Variants of a minibinder against a DUF3006 protein

The starting design is a three-helix minibinder of 69 residues, set against a DUF3006 domain-containing protein from Bacillales. All structures and binding effects here are computed, not measured.

Target sequence: MNSNKYTLDRYEENVGVLLLKGDESQELLVDRDKLAGAKEGDILLVETDGSNEVLKVTVLEEETKVTKEKIEGLLEMLKNKKL

Starting design: ESFEEIFDRAVKRLAAALLEGNSEEVLDVLAQRLRDELRKAGFSEGEQNFALRRWAEIKRDLEEILAAQ

Modelled complex:
């Protein structure tokens, strides 16, 4: 069993597009049914088997909150720099 | 989906990638995704080029902010 962290970037119909944390060029496509109502921007722990089949997806609530706060803070500093 | 929604999402992804220390190669992929999403949504080549220039300016500004931390 392998586990990795992803960010849910977007939904395209019944498929969620997940981006690997640390290398957002790596996409993982996961059926919406397995995402348990996760929202765009959520950080997900994705557990896979040896065939890279998705076994379980867990929303990492606290890490999601902290990451969103960091991003929002950075974007606020950007706004203050530009206007 | 509107231009602003697509662009704002791309900027959030850029910010996250910079915070995580993603390579320039990864950042180049994110830029291409922005162009692809705009094209898929029906925005013109000129609008795509404008968005990529703004994205690059934001990337530079964010890098400067992070370097000052």
């Amino acid at each position: 069993m392998n586990s990795n962290k992803y960010t849910l970037d977007r939904y395209e119909e019944n498929v969620g597009v997940l981006l690997l944390k640390g290398d957002e060029s790596q996409e993982l496509l996961v059926d919406r049914d397995k995402l348990a109502g996760a929202k765009e921007g959520d950080i997900l722990l994705v557990e896979t088997d040896g065939s890279n089949e998705v076994l379980k997806v867990t929303v990492l609530e606290e890490e999601t909150k902290v990451t969103k706060e960091k991003i929002e803070g950075l974007l606020e500093m950007l706004k203050n720099k530009k206007l | 989906e509107s231009f602003e929604e697509i662009f704002d999402r791309a900027v959030k992804r850029l910010a996250a990638a910079l915070l995580e220390g993603n390579s320039e190669e990864v950042l180049d992929v994110l830029a291409q995704r922005l162009r692809d999403e705009l094209r898929k949504a029906g925005f013109s080549e000129g609008e795509q080029n404008f968005a990529l220039r703004r994205w690059a300016e934001i990337k530079r500004d964010l890098e400067e902010i992070l370097a000052a931390q």

The binder's Leu19 in helix 1 and Ile58, Leu62, Ile65 and Leu66 in helix 3 cover a hydrophobic target helix bearing Ile71, Leu74, Met77 and Leu78. Binder Glu20, Asn22 and helix 2 meet the target's polar loop from Lys21 to Ser25, while Arg13, Arg33 and Glu37 form salt bridges with its strands. Below, residues belong to the binder unless marked as the target's. Each mutant is made from the current lead, initially the starting design, and compared with it.

1. Problem: Could you check whether N22H gives the target a stronger partner than the current lead? Solution: No, a weaker one is predicted. In the loop after helix 1, Asn22 hydrogen-bonds to the backbone of target Gly22 and Glu24. His22 still bonds to target Glu24 but makes neither backbone bond, which may explain the drop.

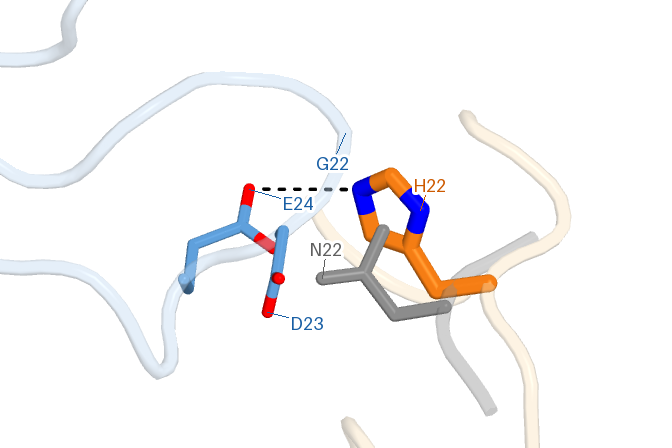
N22H beside target Gly22, Asp23 and Glu24, with the old side chain gray, the new one orange and target residues blue. Throughout, dashed lines are the polar contacts of just the one model drawn; the discussion ignores those that don't recur across predictions.

2. Problem: Would ordering V29M+R33H give me a better binder than I have now? Solution: No, a worse binder is expected. In helix 2, Met29 rests on target Ser25 as valine did. The shorter His33 loses arginine's salt bridge to target Glu27 and backbone bonds to target Glu24 and Ser25. That seems the likelier cause, though neither edit is tested alone.

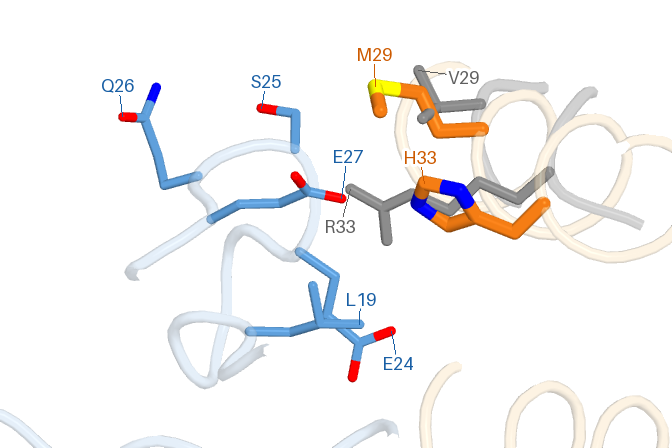
V29M+R33H near target Leu19, Glu24, Ser25 and Glu27.

3. Problem: Does the L62P mutant still hold onto the target as well as before? Solution: No, it is predicted to hold on far less well. Leu62 lies against target Leu74 and Leu78, whereas the mutant cannot be placed reliably. Proline lacks a backbone amide hydrogen and probably distorts helix 3, besides shrinking the hydrophobic surface.

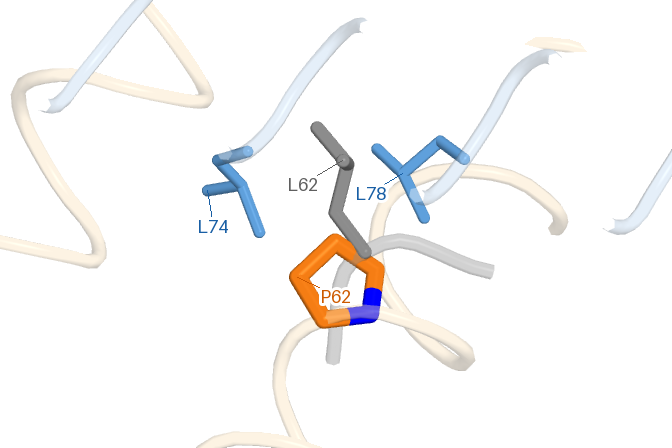
L62P with target Leu74 and Leu78.

4. Problem: How would you characterise the binding outcome of E20K? Solution: Greatly impaired binding is predicted. Glu20, at the end of helix 1, pairs with target Lys21 and bonds to the backbone of target Gly22. Lys20 pairs with target Glu24 instead, and Asn22 loses its backbone bonds. Reversing the charge appears to unsettle the grip on this loop.

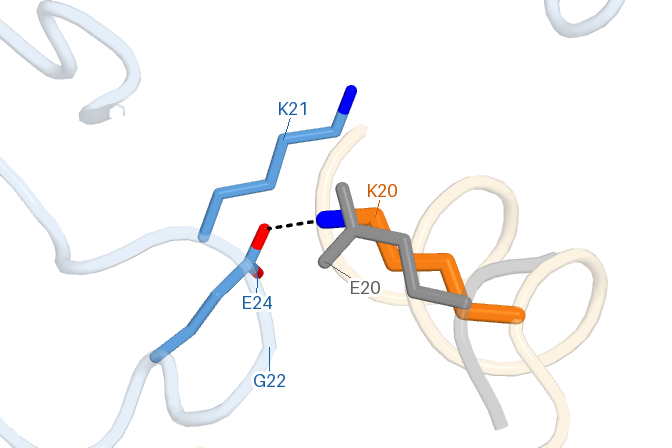
E20K with target Lys21, Gly22 and Glu24.

5. Problem: Up, down, or flat: binding after A16I? Solution: Up, as modelled. Ala16 in helix 1 only grazes target Glu24 and Ile71, while Ile16 sits against both. The larger, branched side chain probably fills space between the target's loop and helix. A16I is carried forward.

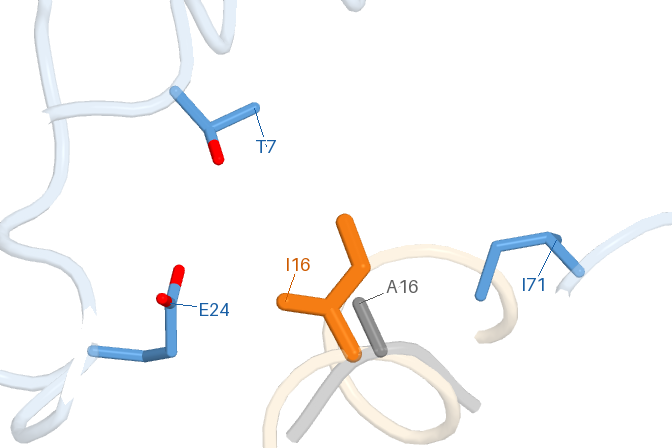
A16I among target Thr7, Glu24 and Ile71.

6. Problem: Is it true that Q69R would leave binding unaffected? Solution: No, predicted binding drops. The terminal Gln69 just brushes target Met77, and Arg69 finds no lasting partner. So small a change in contacts does not explain the result.

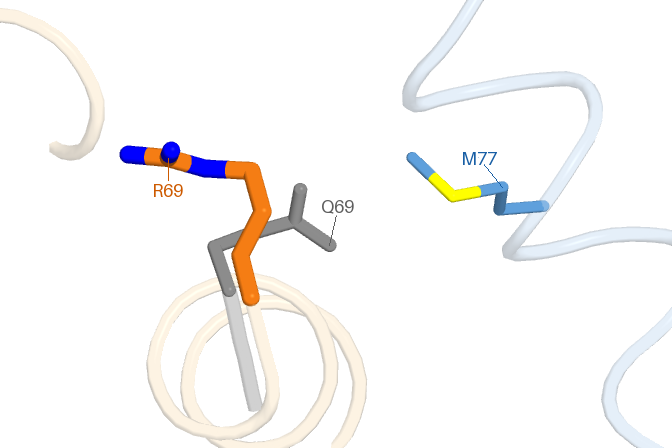
Q69R with target Met77.

7. Problem: Could you check whether N22Q gives the target a stronger partner? Solution: Yes, a stronger partner is predicted. Longer by one methylene, Gln22 gives up the backbone bond to target Gly22 but keeps the one to target Glu24, and lies along target Gly22, Asp23 and Glu24. Broader packing with that bond intact may be what histidine lacked. N22Q joins the current lead.

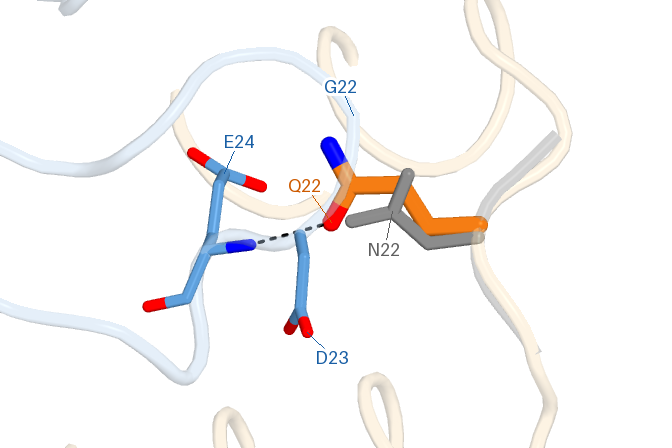
N22Q beside target Gly22, Asp23 and Glu24.

8. Problem: Would ordering E37N give me a better binder? Solution: No, a far worse binder is expected. Glu37 in helix 2 forms a salt bridge with target Arg10, despite sitting near the acidic target Asp9. Neutral Asn37 makes no stable contact, and Ile16 slips off target Glu24. Losing the bridge without compensation is a plausible cause.

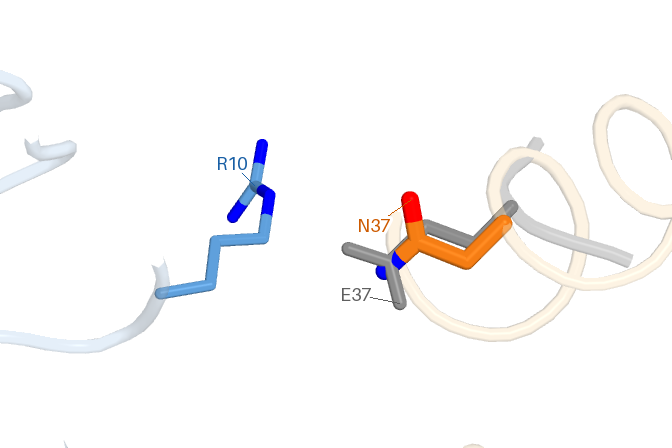
E37N with target Arg10.

9. Problem: Does I65L+Q69V still hold onto the target as well as before? Solution: No, its modelled hold is weaker. Leu65 keeps isoleucine's contacts with target Leu78 and Lys81 but misses target Met77, and Val69 loses glutamine's faint touch on that same residue. Uncovering the methionine may be the cost, though the two edits cannot be separated.

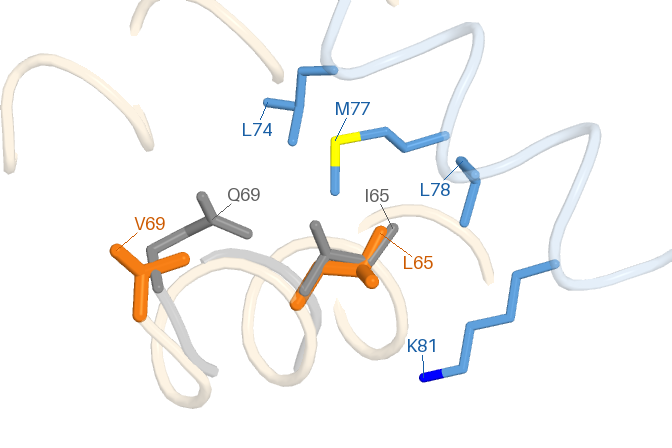
I65L+Q69V with target Leu74, Met77, Leu78 and Lys81.

10. Problem: What is the binding outcome of N49D? Solution: Predicted binding is essentially unchanged. Neither asparagine nor aspartate engages the target from this spot in helix 3, so the added charge presumably matters little. The edit is not kept.

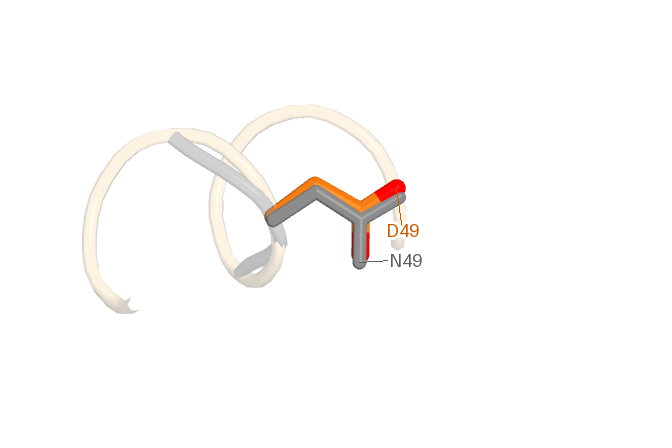
N49D, with no target residue near enough to draw.

11. Problem: Up, down, or flat: binding after E20D? Solution: About flat, by prediction. The shorter Asp20 loses the backbone bond to target Gly22 but retains the salt bridge to target Lys21, suggesting that charge matters more than length. Asp61 also gains a bridge to target Lys82. The current lead keeps Glu20.

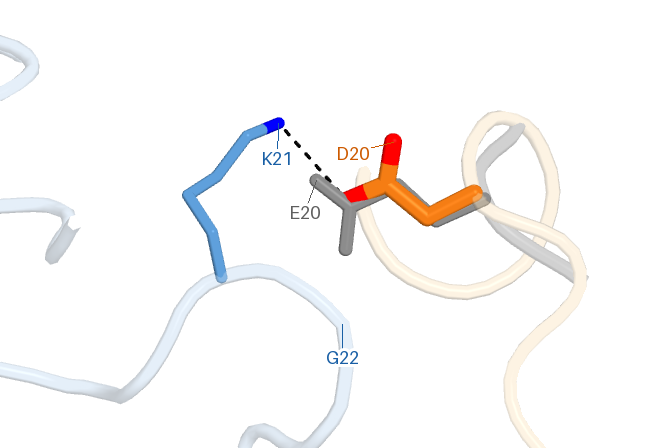
E20D with target Lys21 and Gly22.

12. Problem: Is it true that V26L would leave binding unaffected? Solution: No, binding is expected to drop. Val26 in helix 2 nestles against target Glu24 and Ser25. Leu26 meets target Asp23 instead, and Gln22 loses its hold on target Asp23 and Glu24, backbone bond included. The extra bulk seems to crowd its neighbour.

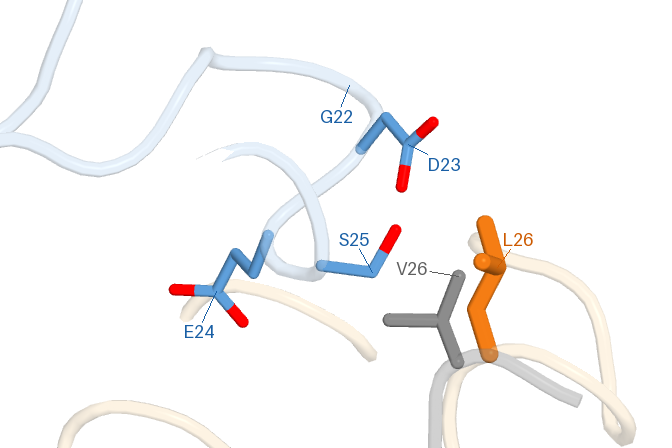
V26L beside the target stretch from Gly22 to Ser25.

13. Problem: Could you check whether E20K, now alongside Ile16 and Gln22, gives the target a stronger partner? Solution: No, a far weaker one is predicted. The edit removes the acid that binds target Lys21 and the backbone of target Gly22, and no dependable arrangement emerges. Putting a positive charge near the target's lysine is again a likely cause.

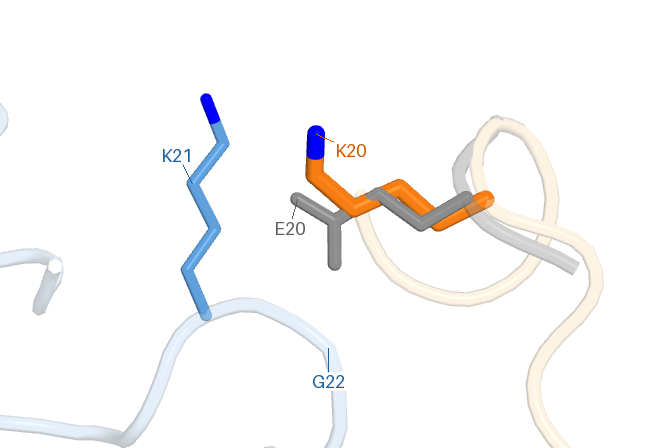
E20K with target Lys21 and Gly22.

14. Problem: Would ordering K40H give me a better binder? Solution: No, a roughly equivalent binder is expected. Neither Lys40 nor His40, late in helix 2, makes a persistent target contact in this setting. Lysine stays.

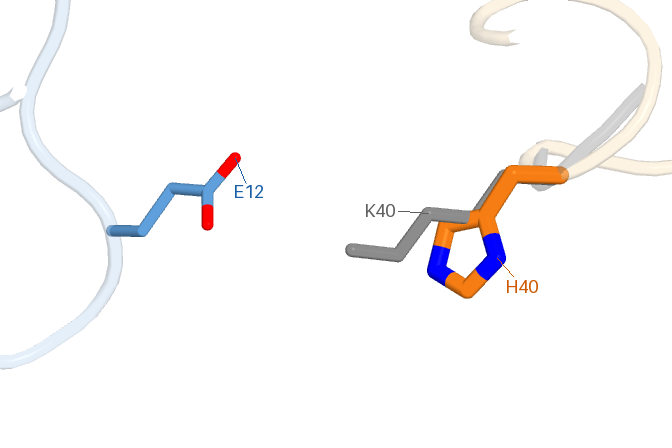
K40H with target Glu12.

15. Problem: Does the I65Q mutant still hold on as well as before? Solution: No, its predicted grip weakens. Ile65 covers target Met77, Leu78 and Lys81, but Gln65 reaches only the methionine, and Ile58 also parts from target Leu78. A polar amide probably suits this oily patch poorly.

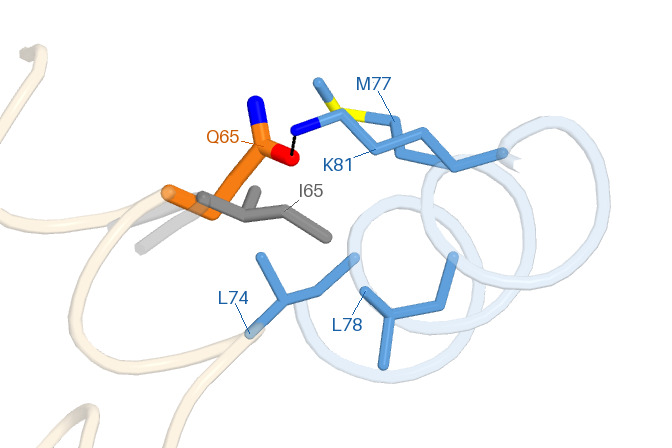
I65Q with target Leu74, Met77, Leu78 and Lys81.

16. Problem: How would you characterise binding after I16M+L66F? Solution: Greatly impaired, as computed. Met16 leaves target Glu24 and Ile71 for target Thr67, while Phe66 in helix 3 touches target Leu74 as leucine did. Gln22 loses packing, and its backbone bond moves from target Glu24 to target Gly22. The contact changes centre on position 16 and the loop, but either edit could be responsible.

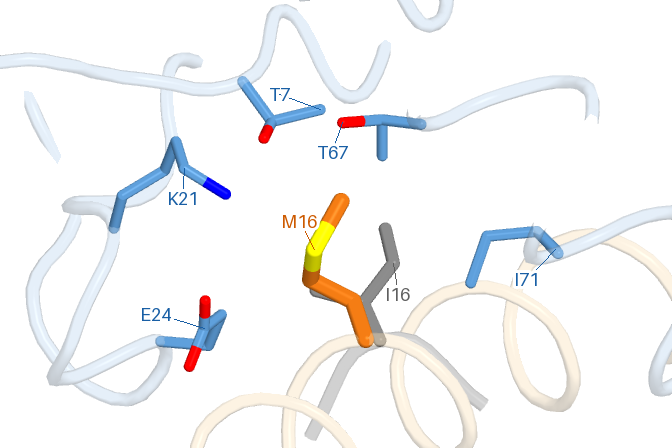
I16M among target Thr7, Lys21, Glu24, Thr67 and Ile71.

17. Problem: Up, down, or flat: binding after E5H+E37N? Solution: Up, by prediction. Glu5 in helix 1 has no regular partner, whereas His5 hydrogen-bonds to target Glu40. Arg9 gains a salt bridge to that glutamate, and Lys12 settles on target Ile71. Asn37 gives up the bridge to target Arg10, only skimming it and target Glu12, and Arg13 releases target Asp9 and Leu19. Since E37N alone does badly on the same lead, the rescue points to E5H, perhaps because removing a negative charge lets helix 1 approach target Glu40. E5H is not tested alone, and both edits are kept.

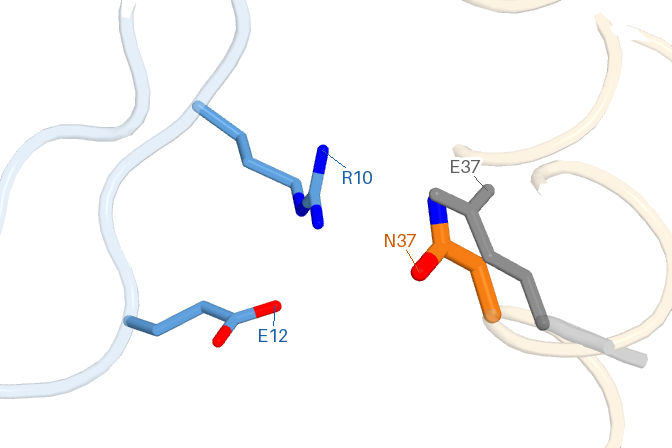
E37N with target Arg10 and Glu12.

The best design overall is E5H+A16I+N22Q+E37N, which has a confidently modelled interface and is predicted to bind far better than the start.

Final design: ESFEHIFDRAVKRLAIALLEGQSEEVLDVLAQRLRDNLRKAGFSEGEQNFALRRWAEIKRDLEEILAAQ

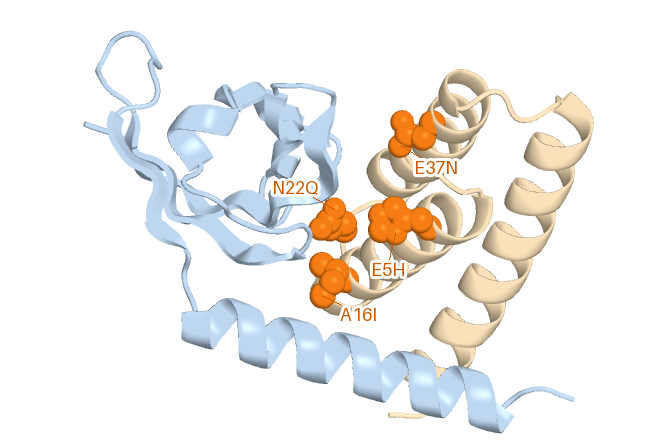
The whole final complex, with the target pale blue, the binder pale orange and side chains that differ from the start as orange spheres.

Against the target's helix, the predictions favor hydrophobic side chains on an intact helix 3: leucine at 62 and isoleucine at 65, flanked by Ile58, Leu66 and, from helix 1, Leu19. Asp61 and Glu64 pair with target Lys81 at the edge, and isoleucine is preferred at 16, against target Ile71.

At the target's polar loop, they favor an acid of either length at 20, glutamine at 22 and compact valine at 26, with Arg33 apparently useful for reaching target Glu27. Near target Glu40, they favor histidine at 5, at least alongside Asn37.

They disfavor proline at 62, lysine at 20, histidine at 22, leucine at 26, glutamine at 65, arginine at 69, and replacing Glu37 with asparagine without the accompanying edit at 5.